# Side-chain changes in a minibinder against a Brachybacterium DUF3168 protein

The binder covered a mostly helical surface of the target, a DUF3168 domain-containing protein from Brachybacterium. Alanines and a leucine formed the nonpolar middle of this patch, with charged side chains, a loop and short stretches of strand around it.

Target sequence: MGFANAQGLVNAHLSEATGLRCVTTIPTTRPDRFVRTIRTGGFLANGVTDVARLTFECWAKSKIDAQADAQQVRAAMLALRGVTLSGVKVHRVEEISAPMDSPDSDSSTPRYVLTHEVYLRGTHRKGQ

Starting binder, 75 residues: MSRQRREYLRFLKFSREEVLQMLIQLQEETMDKDDEWVEDLKKYSKEELIFILVIKRAIARRIRAERRRRRRAAA

In silico complex, binder last:
Amino acid sequence: MGFANAQGLVNAHLSEATGLRCVTTIPTTRPDRFVRTIRTGGFLANGVTDVARLTFECWAKSKIDAQADAQQVRAAMLALRGVTLSGVKVHRVEEISAPMDSPDSDSSTPRYVLTHEVYLRGTHRKGQ
Amino acid sequence: MSRQRREYLRFLKFSREEVLQMLIQLQEETMDKDDEWVEDLKKYSKEELIFILVIKRAIARRIRAERRRRRRAAA
């Protein structure tokens, strides 16, 4: 399997590192407490590096729990620098936005949101 | 109580600088030296650094386990 799925690789890392329920697609029956990983942007740099902008939504029944989970996600992302995920090395992780109180607009469910850019070695690299 | 929570409570007894040095040492033992990452870490509070340390320790355990498996497979 190639390098193509930064969202999935990072989501699996978060699940293992934090023990939180981490998803890329919200299940039909929404859990009370979970983290959703969303690719919100990015680009291919220099033909060799995928720069993935990933947003993490930390949902819970209380703001205190959502914020606590967001801090764990933040720590897991900052710890990821230099780590190889399924054969793909994470060269850099840049914090774009620290956790921000951002309740769901439809349901007012407590939620904290944070964003990082993750630099992954591309499989299309030629030479250096 | 989870391992991560037990570790967090244990590391609260250390100073911020001690936690930072533990992070630097752990990075150097398990991955490449990374002066830029170390410089970035200096802006975080003790409690934030402890969260990062606990997670990095879990990652380090995974890395060491993977290395053991690869050595066994190569033998």

In the starting model, the binder's fourth helix lay along target Ala75, Ala76, Leu78 and Ala79, while its third helix and the preceding loop met target Arg81. All structures and shifts in binding described here came from computation, and none was measured. Each trial changed the binder, beginning from the current lead, the best design up to that point.

## Trial 1: Thr30→Val

Thr30→Val was computed to be favorable and was carried forward. Neither side chain at this position in the binder's second helix made lasting contact with the target, and elsewhere binder Ile55 lost touch with target Ala17. The contacts did not explain the gain.

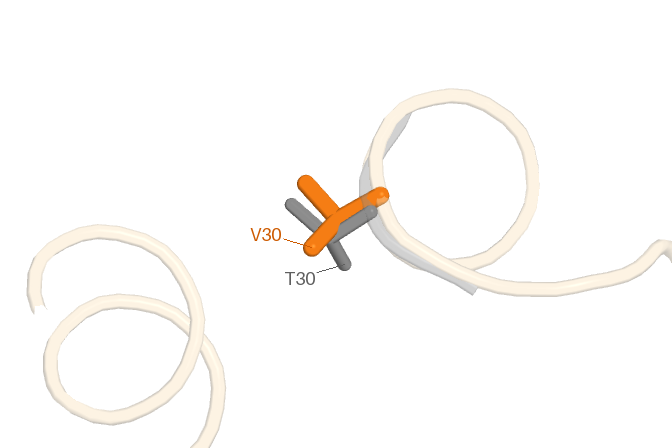
Thr30→Val, with the old side chain gray and the new one orange; target residues, blue in other close-ups, were too distant to draw. Throughout, dashed lines are the polar contacts of just the one model drawn; the text goes by what most predictions agree on, which may be fewer bonds.

## Trial 2: Asp32→Ala

Asp32→Ala was predicted to boost binding and joined the current lead. This binder loop position gave up its salt bridge to target Lys89, while binder Gln27 gained a hydrogen bond to the backbone of target Arg81. Exposed salt bridges often contribute little, so the exchange may have been worthwhile.

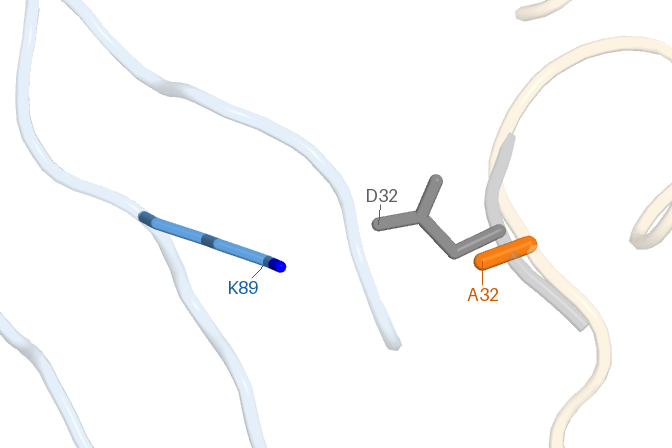
Asp32→Ala, shown with target Lys89.

## Trial 3: Lys56→Tyr

With Lys56→Tyr, computed binding went down sharply. From the binder's fourth helix, lysine had hydrogen-bonded to the backbone of target Ala79 and Arg81; tyrosine merely rested against Ala79. Binder Gln27 also lost its bond to target Arg81, and binder Asp34 and Ile52 lost some packing. Lysine's flexible chain and amino tip probably reached the target backbone in a way a rigid ring could not.

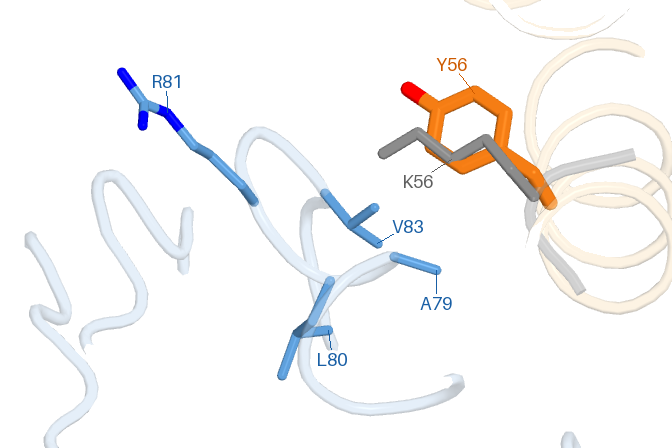
Lys56→Tyr beside target Ala79, Leu80, Arg81 and Val83.

## Trial 4: Glu36→Asp and Glu48→Leu

Glu36→Asp and Glu48→Leu together were predicted to be advantageous, and both entered the current lead. In the binder's third helix, the shorter Asp36 gave up salt bridges to target Arg81 and Arg92 and only grazed Arg81. In the fourth, Leu48 traded a salt bridge to target Arg74 for packing against Arg74 and Ala75. Binder Tyr44 and Phe51 gained contact with target Glu95 and Ala75, respectively.

Leucine plausibly suited the nonpolar surface offered by alanine and the arginine stem, although neither change was tested alone.

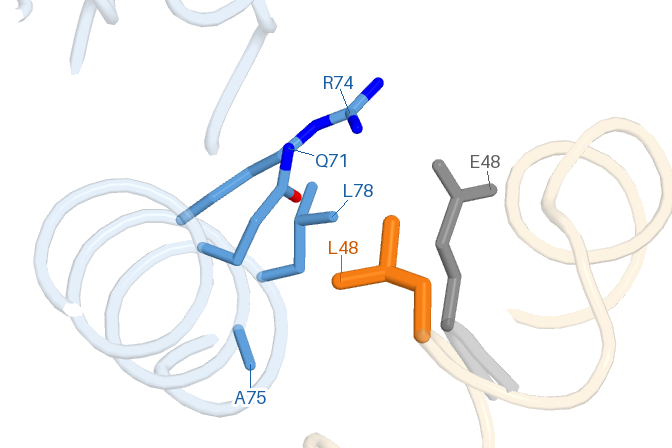
Glu48→Leu among target Gln71, Arg74, Ala75 and Leu78.

## Trial 5: Asp34→Tyr

Asp34→Tyr was predicted to be severely damaging. The aspartate, in a binder loop, had lain against target Arg81 and formed a salt bridge with it. The variant could not be placed reliably on the target, so its contacts were unknown. Lost charge pairing, added bulk or both may have been responsible.

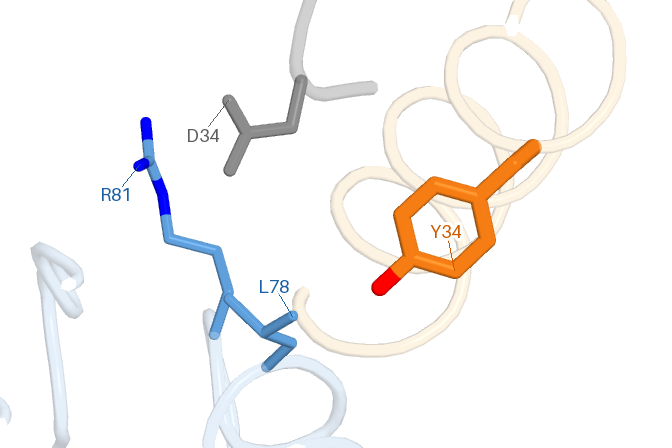
Asp34→Tyr laid onto the earlier design's pose, with target Leu78 and Arg81.

## Trial 6: Tyr44→Leu and Ile52→Val

Tyr44→Leu with Ile52→Val was computed to be highly unfavorable. Tyr44, in the loop before the binder's fourth helix, had touched target Arg74, Leu78 and Glu95 and hydrogen-bonded to Glu95. Binder Ile52 had covered target Ala75, Leu78 and Ala79. No dependable complex emerged. Shrinking both side chains may have left target Leu78 poorly covered, but their effects could not be separated.

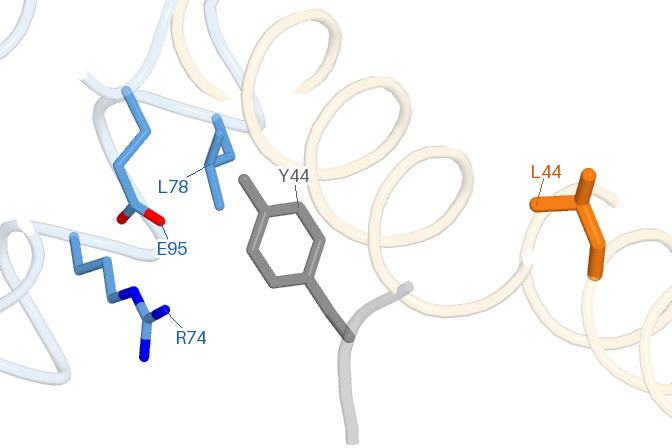
Tyr44→Leu overlaid on the earlier design's pose, near target Arg74, Leu78 and Glu95.

## Trial 7: Gln4→Ala

Gln4→Ala was predicted to be tolerated, with no clear gain, and the current lead kept glutamine. That residue, in the binder's first helix, had hydrogen-bonded to the backbone of target Ala17, whereas alanine made no persistent contact. This outlying bond apparently mattered little.

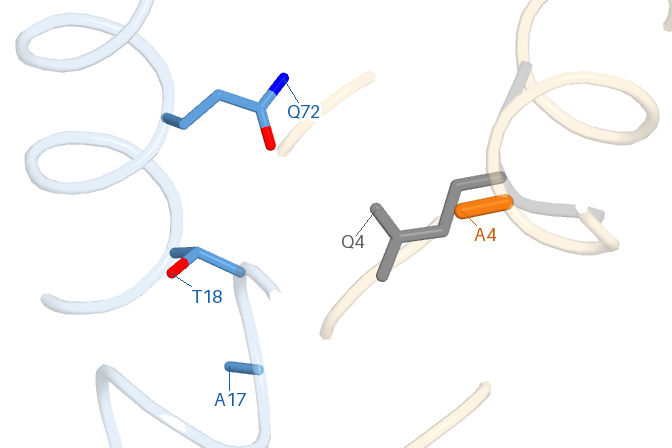
Gln4→Ala with target Ala17, Thr18 and Gln72.

## Trial 8: Lys56→Trp

Lys56→Trp was predicted to diminish binding greatly. Tryptophan kept the packing and backbone hydrogen bond at target Ala79 but lost the bond to target Arg81. Binder Gln27 again lost its bond, and binder Met31 and Asp34 lost packing. New contacts, including a salt bridge from binder Asp40 to target Arg81, did not compensate. Both aromatic replacements thus disrupted bonding to the Arg81 backbone, a likely shared cause.

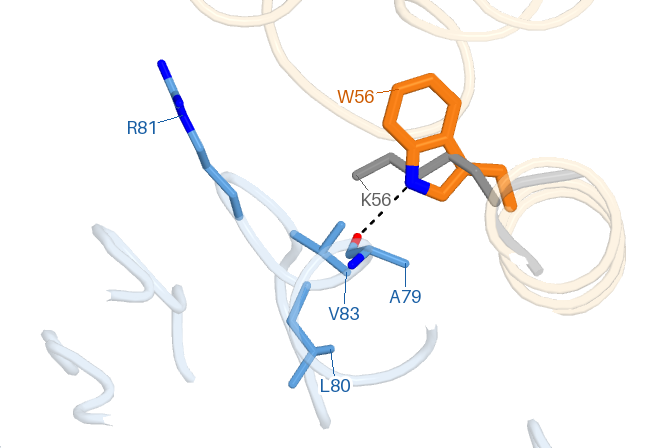
Lys56→Trp next to target Ala79, Leu80, Arg81 and Val83.

## Trial 9: Leu48→Arg

After Leu48→Arg, computed binding went down steeply. The new arginine still touched target Arg74 but brought positive charge close to it and no longer covered target Ala75. Binder Tyr44 lost its contact with Arg74 and its hydrogen bond to target Glu95. Repulsion probably unsettled this end of the interface.

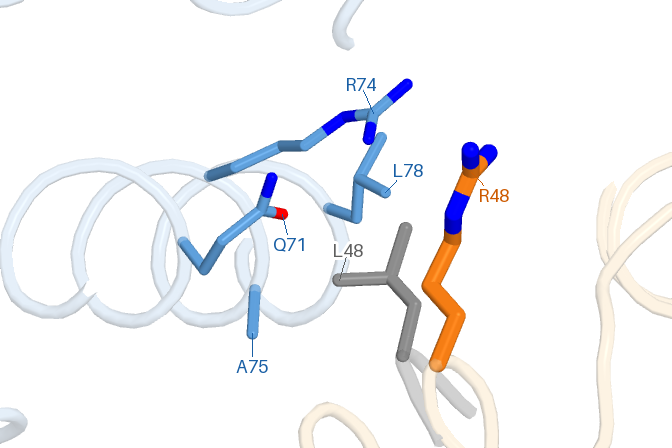
Leu48→Arg with target Gln71, Arg74, Ala75 and Leu78.

## Trial 10: Tyr44→Glu

Tyr44→Glu was computed to be strongly unfavorable, and the binder's placement became uncertain. Made alone, this change showed that position 44 itself mattered to the prediction. Glutamate offered no ring to cover target Leu78 and would presumably have put negative charge beside target Glu95.

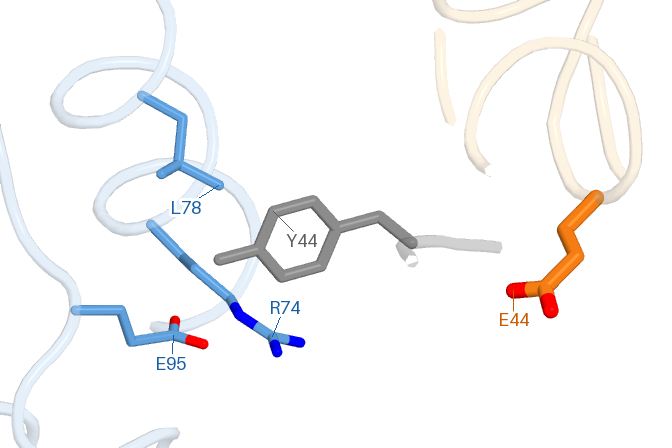
Tyr44→Glu superimposed on the earlier design's pose, with target Arg74, Leu78 and Glu95.

## Trial 11: Leu48→Ile

Leu48→Ile left computed binding about level, and leucine stayed in the current lead. Isoleucine leaned against target Gln71 instead of Arg74 and Ala75. Set beside the arginine result, this suggested that nonpolar character mattered more here than the exact contacts.

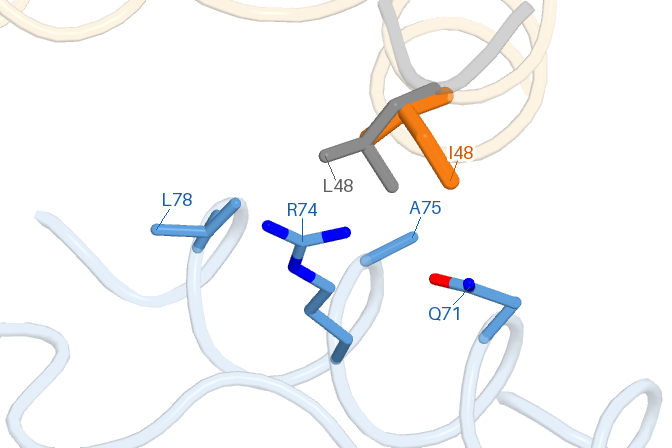
Leu48→Ile beside target Gln71, Arg74, Ala75 and Leu78.

## Trial 12: Tyr44→Phe and Ile52→Val

The pairing of Tyr44→Phe and Ile52→Val was predicted to be very damaging, and gave no trustworthy bound arrangement. Phenylalanine retained the ring but lacked the hydroxyl for bonding to target Glu95, while valine offered less bulk to the target's nonpolar middle. Either could have been responsible, especially as Ile52→Val was also present in trial 6.

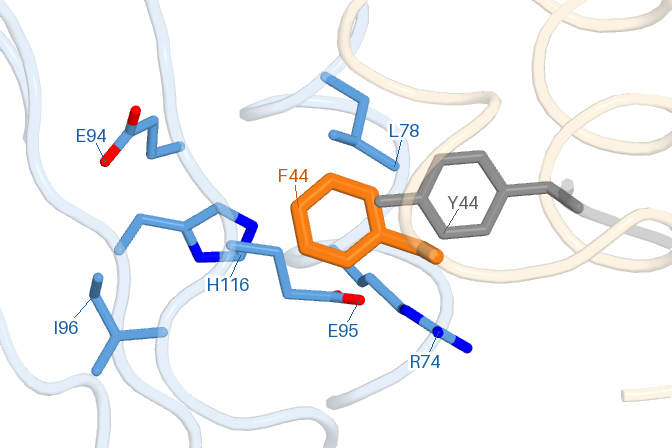
Tyr44→Phe laid onto the earlier design's pose, with target residues including Arg74, Leu78 and Glu95.

## Trial 13: Trp37→Ile and Lys56→Trp

With Trp37→Ile and Lys56→Trp, computed binding went far down. Ile37, in the binder's third helix, still touched target Arg81 but could not replace the indole's hydrogen bond to the backbone of target Leu78. Binder Trp56 and Gln27 again lacked bonds to Arg81, and binder Asp34 lost its salt bridge. Since Lys56→Trp alone had been very costly, the share due to isoleucine was unclear.

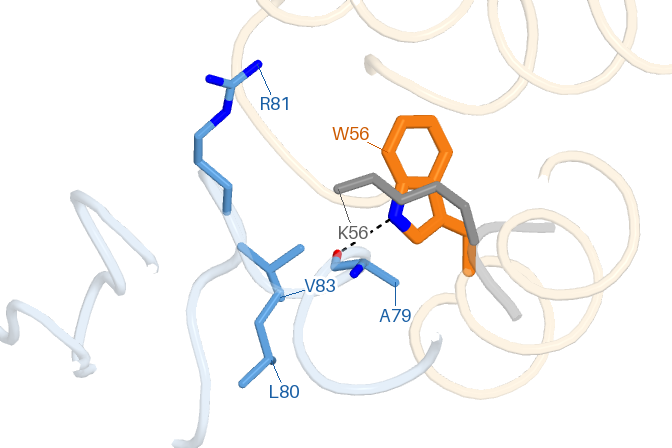
Lys56→Trp, shown with target Ala79, Leu80, Arg81 and Val83.

## Trial 14: Met31→Asp and Tyr44→Met

Met31→Asp plus Tyr44→Met was predicted to diminish binding. In the binder loop, Asp31 kept methionine's contact with target Gly82 but not Val83. Binder Met44 reached only target Leu78, and binder Trp37 lost its hydrogen bond to that residue. The setback was milder than with the earlier Tyr44 replacements, perhaps because flexible methionine preserved some packing, though neither change was isolated.

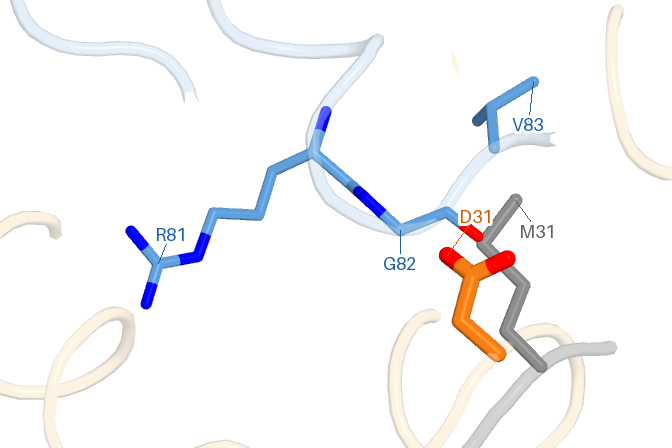
Met31→Asp near target Arg81, Gly82 and Val83.

## Trial 15: Gln4→His and Trp37→Asp

Combining Gln4→His with Trp37→Asp was computed to be deeply unfavorable, and the model settled on no reliable complex. Binder position 4 had already accepted alanine, so the likelier cause was removal of the tryptophan, which had bonded to target Leu78 and lain against target Arg81. An effect of histidine could not be excluded.

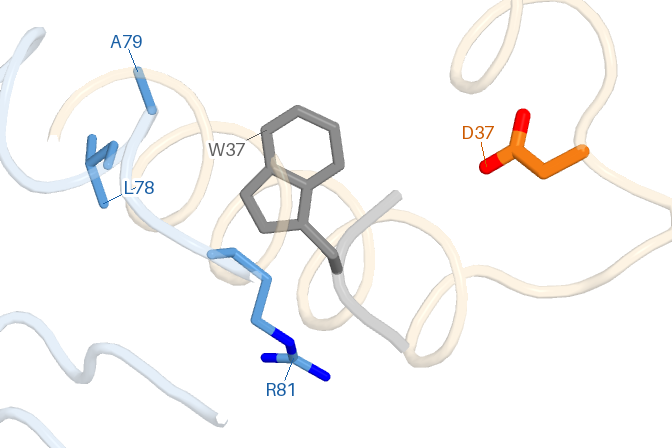
Trp37→Asp overlaid on the earlier design's pose, with target Leu78, Ala79 and Arg81.

## Trial 16: Tyr44→Leu and Phe51→Leu

Tyr44→Leu and Phe51→Leu were jointly predicted to be highly damaging. Phe51, in the binder's fourth helix, had rested on target Gln72 and Ala75, but the variant's position was too uncertain to assign new contacts. Replacing both rings probably removed too much packing surface, although the loss of binder Tyr44 might have sufficed.

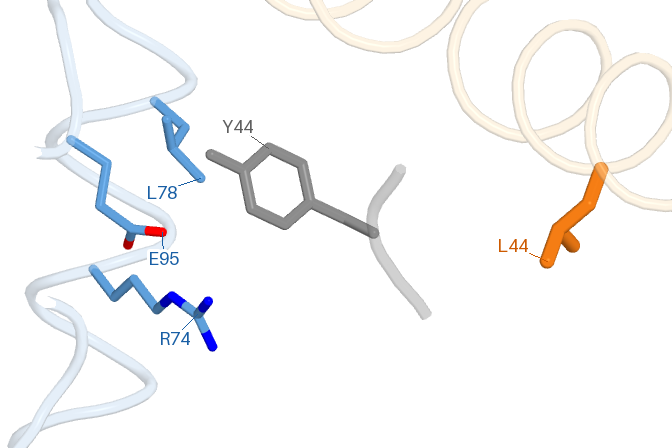
Tyr44→Leu placed on the earlier design's pose, beside target Arg74, Leu78 and Glu95.

## Trial 17: Trp37→Ser and Arg62→Lys

Trp37→Ser with Arg62→Lys sent computed binding sharply down, leaving no credible placement. Binder Arg62, in the fourth helix, had only brushed target Glu16, Val83 and Thr84, and lysine preserved its charge. Suspicion therefore fell mainly on serine, which was probably too small to span target Leu78 and Arg81 as tryptophan had.

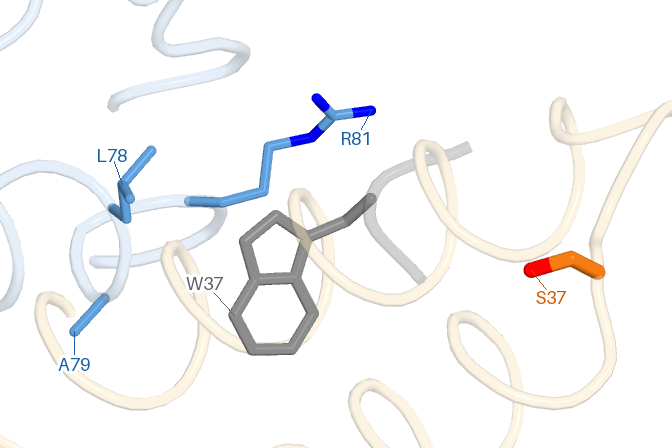
Trp37→Ser laid onto the earlier design's pose, near target Leu78, Ala79 and Arg81.

## Trial 18: Tyr44→His

Tyr44→His was predicted to diminish binding severely, and no well-defined complex resulted. Histidine is aromatic and can form hydrogen bonds, but it is shorter and more polar than tyrosine. It probably could not both cover target Arg74 and Leu78 and reach target Glu95.

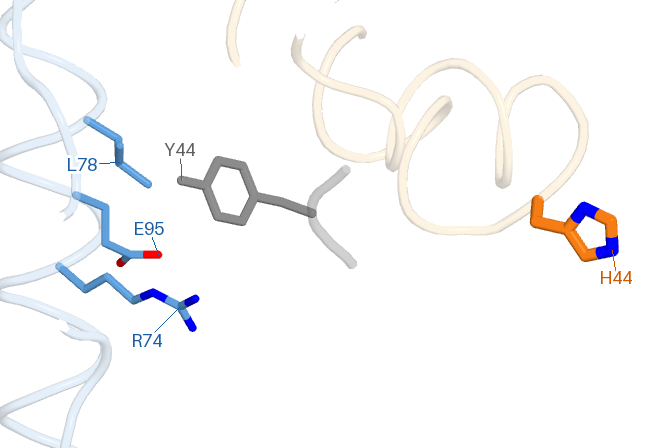
Tyr44→His superimposed on the earlier design's pose, with target Arg74, Leu78 and Glu95.

## The final design

The best design was the one from trial 4, carrying Thr30→Val, Asp32→Ala, Glu36→Asp and Glu48→Leu. Its predicted binding was far better than that of the starting binder, and its interface was modelled with confidence.

Final sequence: MSRQRREYLRFLKFSREEVLQMLIQLQEEVMAKDDDWVEDLKKYSKELLIFILVIKRAIARRIRAERRRRRRAAA

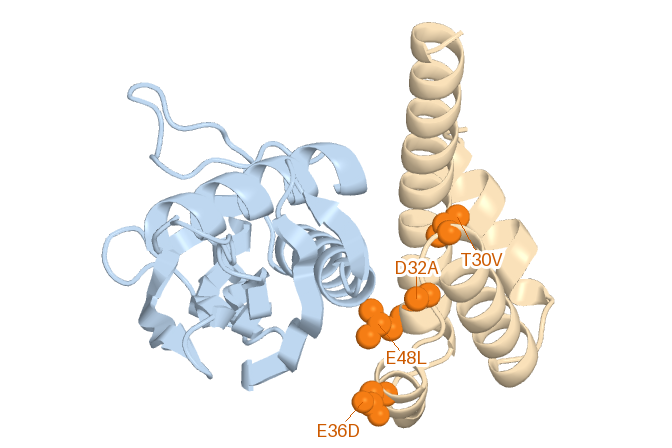
The whole final complex, with the target pale blue, the binder pale orange and the side chains that differ from the start as orange spheres.

## What this target wants from a binder

The predictions favored nonpolar cover over the target helix from Arg74 to Ala79. Binder Leu48, Phe51, Ile52 and Ile55 supplied it, while binder Met31 and Ile59 covered target Val83. Of these positions, only 48 was varied alone: leucine and isoleucine served about equally, whereas positive charge beside target Arg74 was strongly disfavored.

Around that core, the predictions favored side chains that combined packing with a well-placed polar group. Changes made singly supported binder Tyr44, bonded to target Glu95; binder Lys56, bonded to the backbone of target Ala79 and Arg81; and binder Asp34, paired with the Arg81 side chain. Binder Trp37, bonded to the backbone of target Leu78, appeared to belong with them, though that evidence came only from paired changes.

Other polar contacts looked dispensable, including the hydrogen bond from binder Gln4 and the starting salt bridges from binder positions 32, 36 and 48. The predictions argued against bulky aromatics at binder positions 34 and 56, against every tested replacement of Tyr44 and, less certainly, against smaller side chains in place of Trp37.